The target was a bacterial transporter.

Target sequence: MVDPEDKTASAEAPATPSTVTRSPSGDPLHGVTLAMIVERLHEAYGWDELARMVPVRCFQFDPSVQSSLKFLRRTPWARAKVEALYRDLVTT

Starting nanobody, numbered sequentially along the chain: QLQLVESGGGLVQAGGSMRLSCAASGSISDLSMGWHRQAPGKQRELVAAIGRVATEYDDSVKGRFTISRDNTKNTVYLQMNSLKVEDTAVYYCARVRYDPSTSSYWGQGTQVTVSS

Backbone model:
């Protein structure tokens, strides 16, 4: 029962509030920045294991929070995997 | 900060082999390292990279080049086999970062010339 949130287009097309707002109550990403997600995943798993779970260059080659943010902001599929992993972390 | 010195280049006939070395002034065990090359009139390109858990190669060198390292000697190697004339370039050892602005740690490089 999770409707697709069109947040990916939100910055530029949002003002028309035709959107049906689904309650994200209980959404573990509410109020959590991408930086916090990456920091917490690094703390929980370390870069090596994170690179195995999500095999992207920003985790495989000289990883850091800063370089990961640059990559993930431009790479929606990778960001989605990272966010999903974080949801799993915080619900267990 | 980290000093990198390339060596091992020279003249070799097409089909030949050559091994490049990159001596680092400090520990590289936690770093991602790579070899880049720059042919005359072309931009510098990443040839091979080695991280803690992964290696990566440009498609033009896959199966012919092998990157490796010896962390106890703080040294990175590039074994180049089945060399082609188009492999002629200056080869540079550098730390590999995701951030595209990576030019600040280039050494003098080592010239590889492949003759036909």
């Amino acid at each position: 029962m999770v409707d697709p949130e069109d947040k990916t287009a939100s910055a530029e097309a949002p003002a028309t509030p035709s959107t049906v707002t689904r309650s994200p109550s209980g959404d573990p990403l509410h109020g959590v920045t991408l930086a916090m997600i990456v920091e917490r995943l690094h703390e929980a798993y370390g870069w090596d294991e994170l690179a195995r779970m999500v095999p992207v260059r920003c985790f495989q080659f000289d990883p850091s929070v800063q370089s990961s943010l640059k990559f993930l902001r431009r790479t929606p599929w990778a960001r989605a995997k990272v966010e999903a992993l974080y949801r799993d972390l915080v619900t267990t | 900060q980290l000093q990198l010195v390339e060596s091992g280049g020279g003249l070799v006939q097409a089909g030949g082999s050559m091994r490049l070395s990159c001596a680092a002034s400090g520990s590289i065990s936690d770093l991602s390292m790579g070899w880049h090359r720059q042919a005359p009139g072309k931009q510098r390109e990443l040839v091979a990279a080695i991280g803690r858990v992964a290696t990566e190669y440009d498609d033009s060198v896959k199966g012919r080049f092998t990157i490796s390292r010896d962390n106890t000697k703080n040294t990175v190697y590039l074994q180049m086999n089945s060399l082609k004339v188009e492999d002629t370039a200056v080869y540079y050892c550098a730390r590999v970062r995701y951030d595209p602005s990576t030019s600040s740690y280039w050494g003098q490089g080592t010239q590889v010339t492949v003759s036909s």

Every structure and binding outcome here came from prediction, and nothing was measured.

The first candidate, with binder Arg97 to Ser in CDR3, was predicted to bind about as well as the starting design, which stayed the parent sequence. Arg97 had formed a salt bridge with target Asp62. Serine could not supply that charge, so the bridge seemed dispensable, although the variant's pose was too uncertain to read.

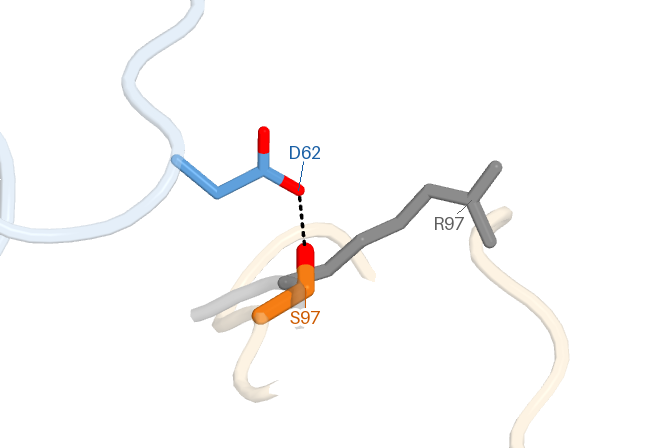
Binder Arg97 to Ser beside target Asp62, with the old side chain gray, the new one orange and the target blue. Throughout, dashed lines are the polar contacts of just the one model drawn; some don't hold up in repeat predictions, and the text doesn't count them.

Ser32 to Phe, in the binder's CDR1, was computed to be unfavorable for binding. Ser32 had rested against target Phe61 and Asp62 and hydrogen-bonded to the Asp62 backbone. No reliable pose emerged, but losing the hydroxyl or adding a bulky ring could have been responsible.

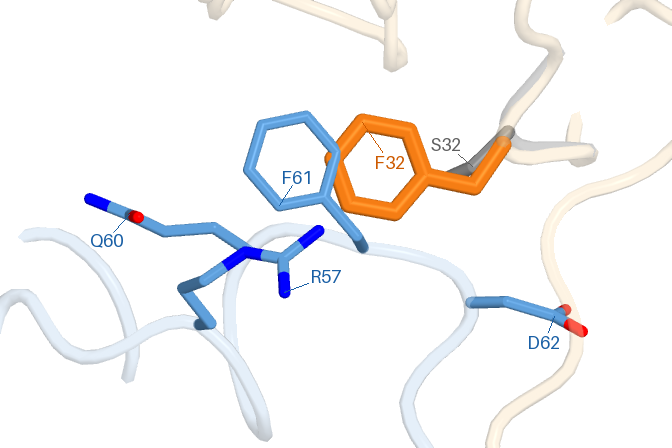
Ser32 to Phe, overlaid on the earlier pose, with target Arg57, Gln60, Phe61 and Asp62.

Following Thr102 to Ser in CDR3, the binder was expected to hold the target about as tightly as before. Neither residue made lasting contact with the target, and the swap was not kept.

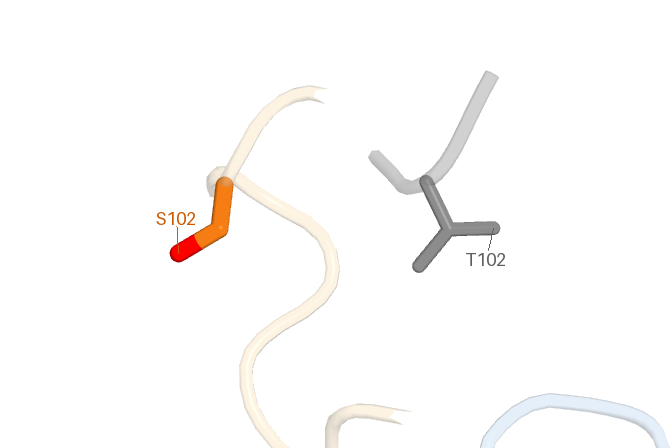
Thr102 to Ser, with the old binder overlaid on the new pose and no target residue close enough to draw.

The binder's Glu56 to Leu variant, in CDR2, was much like the parent sequence in predicted binding. Glu56 had touched target Arg57 and Phe61, forming a salt bridge with the arginine. Leucine could not be placed reliably, but the result suggested that this charge pair also added little.

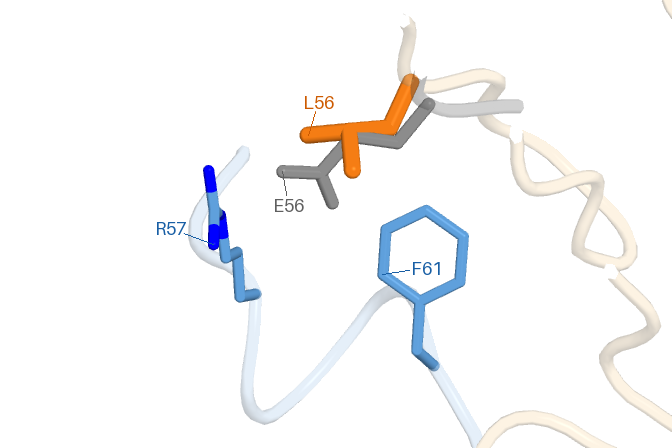
Glu56 to Leu with target Arg57 and Phe61.

Tyr98 to Ile, in the binder's CDR3, was modelled as roughly neutral for binding. The tyrosine had lain against Lys70 and Phe71 on a target helix. Another hydrophobic side chain may have served equally well, though there was no dependable pose to confirm it.

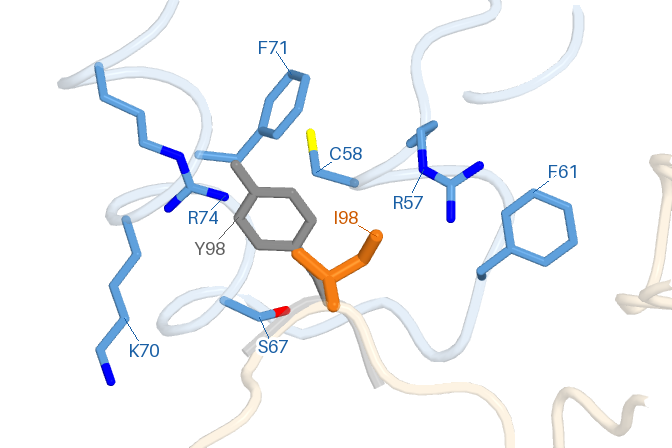
Tyr98 to Ile among target residues including Phe61, Lys70 and Phe71.

After Val53 to Asp in CDR2, the binder was predicted to bind less tightly. Val53 had sat against Asp48 on a target helix. The new arrangement was unresolved, but a carboxylate there would probably have repelled the target's own.

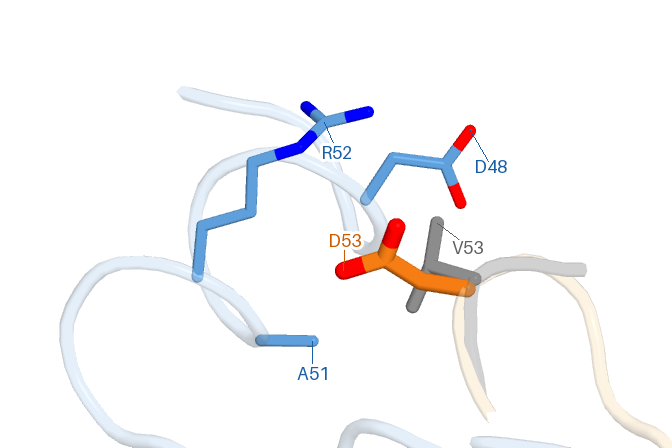
Val53 to Asp, overlaid on the earlier pose, with target Asp48, Ala51 and Arg52.

The candidate carrying Ser32 to Ala was computed to be a weaker binder than the parent sequence. Alanine removed the hydroxyl without adding bulk. Although its pose was uncertain, this pointed to the hydrogen bond with the target Asp62 backbone as serine's contribution.

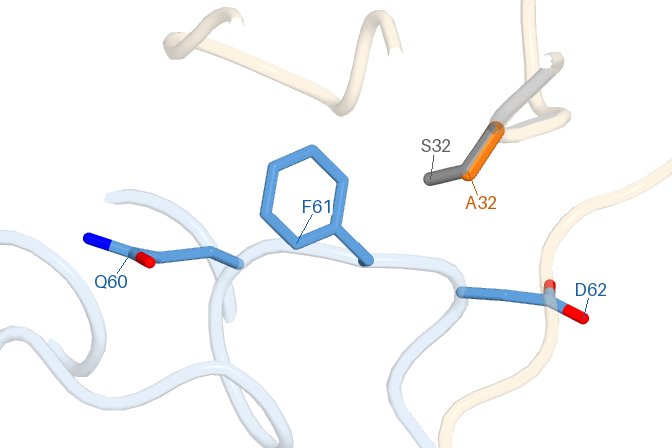
Ser32 to Ala, overlaid on the earlier pose, with target Gln60, Phe61 and Asp62.

Ala54 to Gln, in the binder's CDR2, was unfavorable for predicted binding. The alanine had fitted against Gln60 in a target loop. A longer, polar side chain may have lacked room there, though the model gave no trustworthy placement.

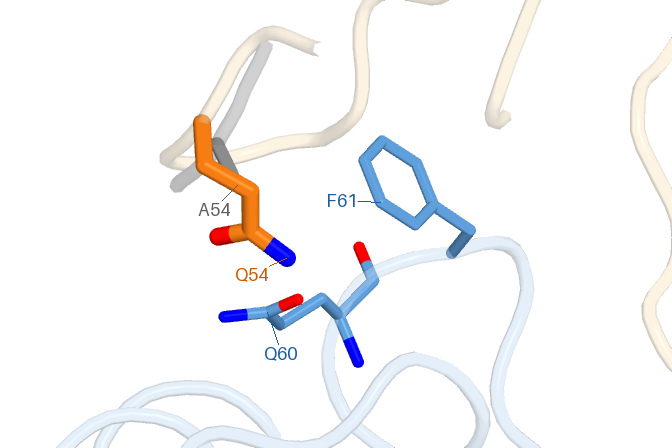
Ala54 to Gln, overlaid on the earlier pose, with target Gln60 and Phe61.

With Ser103 to Tyr in CDR3, the binder's expected affinity stayed about the same. Neither the serine nor the much larger tyrosine engaged the target consistently, so the added ring apparently found no partner.

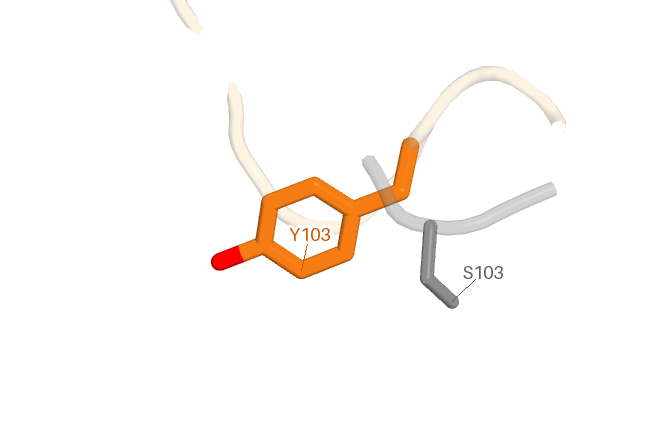
Ser103 to Tyr, with the old binder overlaid on the new pose and no target residue close enough to draw.

The Tyr98 to Lys variant was modelled as a weaker binder than the parent sequence. The swap put a positive charge where the ring had met target Lys70 and Phe71. Since isoleucine had been tolerated, repulsion or poorer hydrophobic contact seemed plausible, but the pose was too doubtful to decide.

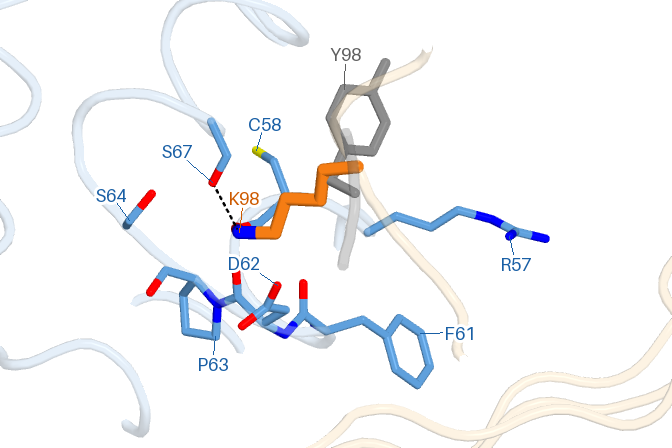
Tyr98 to Lys among target residues including Arg57, Phe61, Asp62 and Ser67.

Binder Ser32 to Ile was predicted to be unfavorable for binding. The branched hydrocarbon could not replace serine's hydrogen bond to the target Asp62 backbone. No clear pose was found, and greater hydrophobicity near target Phe61 apparently did not compensate.

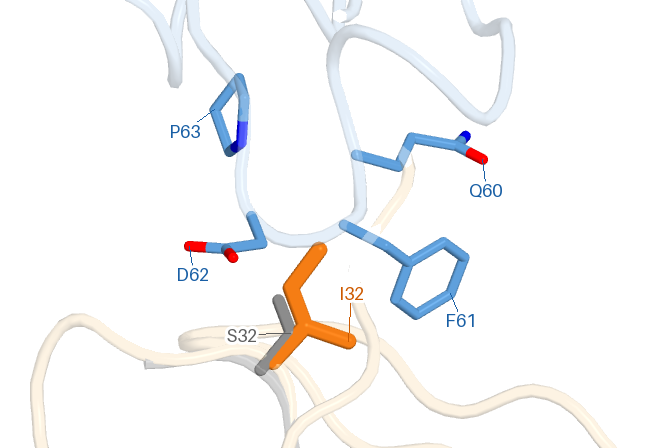
Ser32 to Ile, overlaid on the earlier pose, with target Gln60, Phe61, Asp62 and Pro63.

Following Ser32 to Trp, the binder was expected to hold the target less tightly. The indole had no settled position, and probably could not reproduce serine's close polar fit against target Phe61 and Asp62.

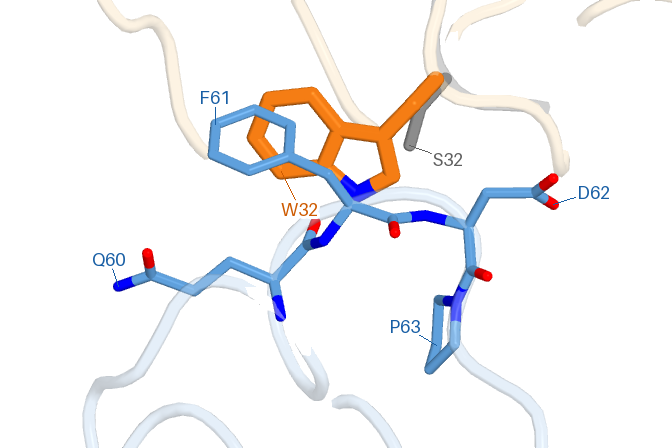
Ser32 to Trp, overlaid on the earlier pose, with target Gln60, Phe61, Asp62 and Pro63.

The candidate with Gly51 to Ala in CDR2 was a weaker predicted binder than the parent sequence. Gly51 had only grazed target Gln60 and Phe61. Even a methyl might have crowded them, or the binder loop might have needed glycine's backbone freedom; the uncertain pose left both possibilities open.

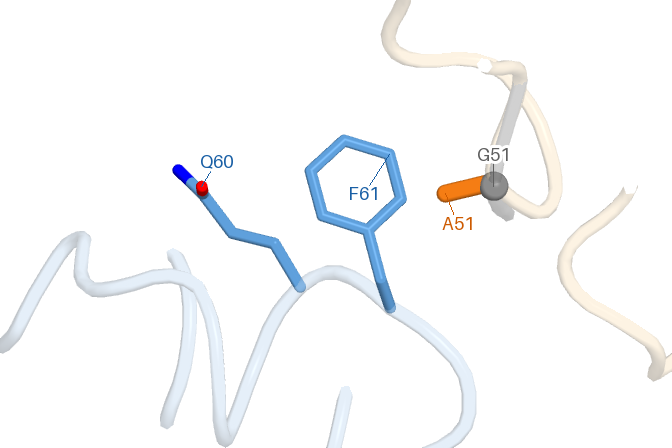
Gly51 to Ala, overlaid on the earlier pose, with target Gln60 and Phe61.

Pro100 to Phe, in the binder's CDR3, was computed to be strongly favorable for binding, and this candidate replaced the starting design as the parent sequence. Proline had made no stable contact, whereas phenylalanine lay against target Arg57 and Phe61, both of which offered flat groups suited to an aromatic ring. Binder Tyr98 also gained contact with target Phe61, including a hydrogen bond between their backbones. Meanwhile, binder Glu56 lost its packing and salt bridge with target Arg57, and binder Asp99 lost its salt bridge with target Lys70. The new interactions around Phe61 appeared to outweigh those charge pairs, and removing proline may also have let CDR3 rearrange.

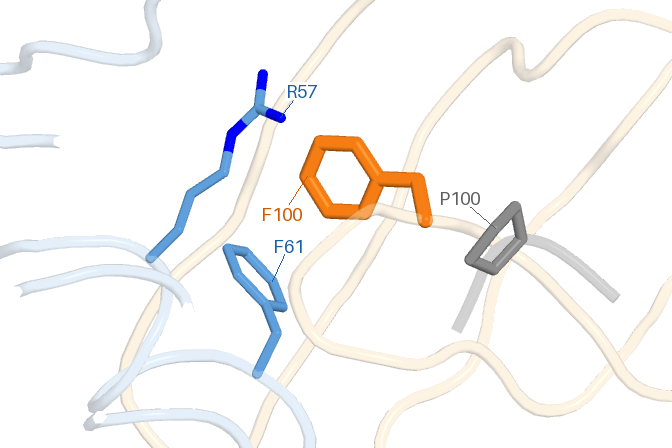
Pro100 to Phe, with the old binder overlaid on the new pose, beside target Arg57 and Phe61.

After Tyr98 to Ile on this new parent sequence, the binder was predicted to bind far less tightly. The tyrosine had been contacting target Cys58, Phe61, Ser67 and Phe71, and the isoleucine variant gave no credible pose. The same swap had been neutral earlier, which suggested that Tyr98 mattered more once Phe100 was present.

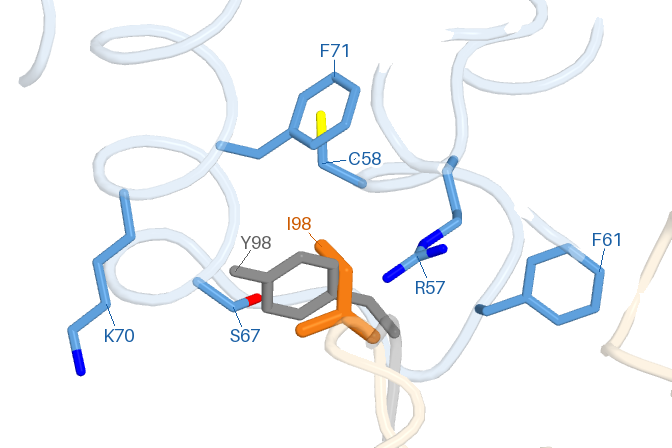
Tyr98 to Ile among target residues including Cys58, Phe61, Ser67 and Phe71.

The Tyr98 to Val variant was modelled as a weaker binder than the parent sequence. Valine still touched target Cys58, Ser67 and Phe71 and reached Arg57, but lacked tyrosine's packing and backbone hydrogen bond with Phe61. Binder Arg52 also stopped packing against target Asp48. The small side chain probably filled the site less well, though the contacts did not explain why it cost less than isoleucine.

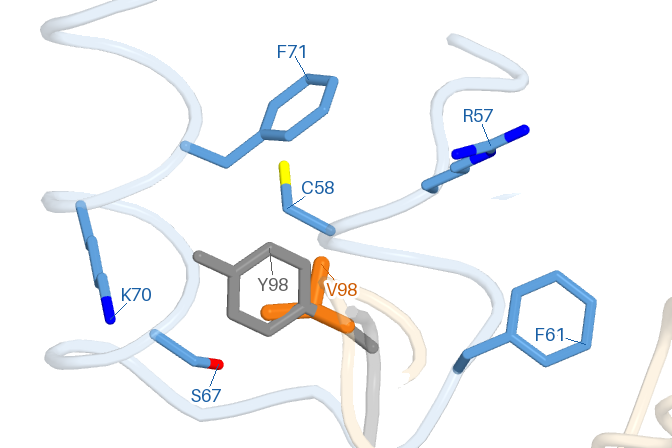
Tyr98 to Val among target residues including Arg57, Cys58, Phe61, Ser67 and Phe71.

Binder Tyr98 to Arg was strongly unfavorable for predicted binding. Its contacts could not be established, but a flexible, positive side chain seemed a poor match for a partly hydrophobic patch bordered by target Arg57 and Lys70, in keeping with the lysine result.

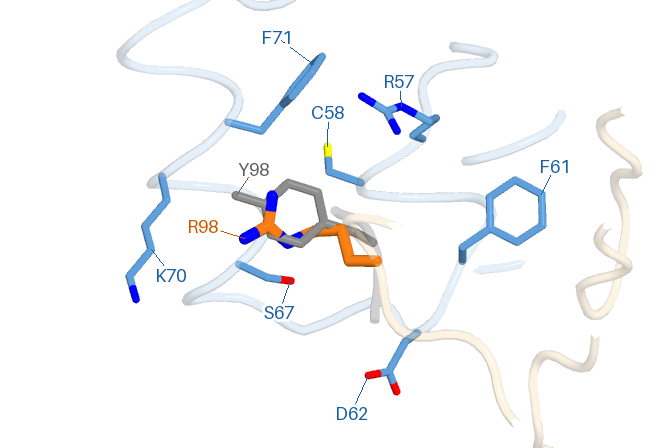
Tyr98 to Arg among target residues including Arg57, Phe61, Lys70 and Phe71.

With Ser32 to Gly, the binder was expected to bind much less tightly. In the parent sequence, Ser32 still touched target Phe61 and hydrogen-bonded to the Asp62 backbone. Glycine offered no side chain and yielded no firm pose. Smaller and larger replacements had all fared worse, implying a need for serine's compact hydroxyl.

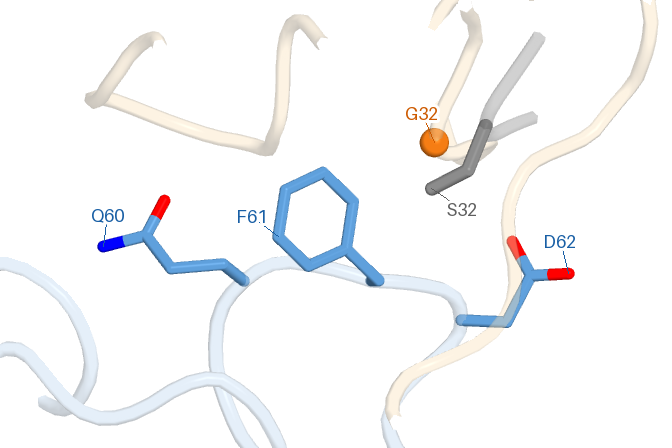
Ser32 to Gly with target Gln60, Phe61 and Asp62.

The Thr102 to Ser variant, this time built with Phe100 present, was predicted to be a stronger binder than the parent sequence and was kept. Neither residue made steady contact with the target. Elsewhere, binder Tyr98 gained contact with target Arg57 and lost its backbone hydrogen bond to Phe61. These changes did not clearly explain the gain from a previously neutral swap, which may have acted through the shape of CDR3.

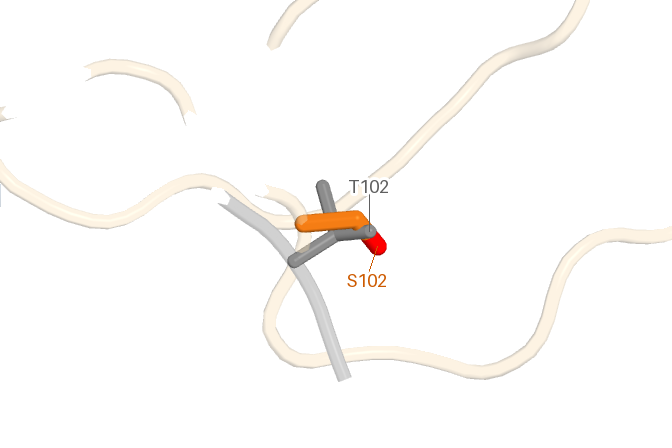
Thr102 to Ser, with no target residue close enough to draw.

The best design overall carried Pro100 to Phe and Thr102 to Ser. It was predicted to bind far better than the start, with moderate confidence in its modelled interface.

Final sequence: QLQLVESGGGLVQAGGSMRLSCAASGSISDLSMGWHRQAPGKQRELVAAIGRVATEYDDSVKGRFTISRDNTKNTVYLQMNSLKVEDTAVYYCARVRYDFSSSSYWGQGTQVTVSS

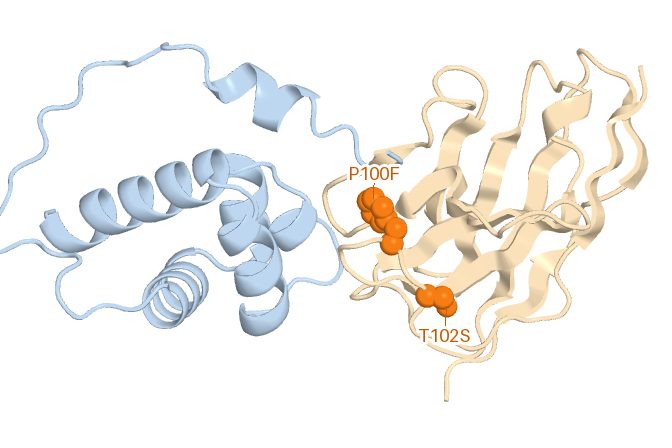
The final complex, with the target pale blue, the binder pale orange, and the side chains from Pro100 to Phe and Thr102 to Ser as orange spheres.

Against this target, the predictions favored a binder that surrounded the loop residue Phe61. In CDR3, that meant aromatic side chains, with Phe100 on target Phe61 and Tyr98 against target Arg57, Cys58, Ser67 and Phe71. Serine at binder position 102 helped only once Phe100 was present. In CDR1, the preference was for Ser32 and its hydrogen bond to the target Asp62 backbone. In CDR2, the small Gly51 and Ala54 were favored beside target Gln60 and Phe61, as was the uncharged Val53 beside target Asp48. Binder Ala49 and Glu56 also touched target Phe61, and binder Arg52 formed a salt bridge with target Asp48, though positions 49 and 52 were never varied.

The predictions argued against replacing binder Ser32, enlarging positions 51 or 54, and placing an acid at 53 or a positive charge at 98. With Phe100 in place, they also disfavored aliphatic residues at 98. The starting salt bridges from binder Glu56, Arg97 and Asp99 appeared expendable, and the predictions favored close aromatic packing over preserving them.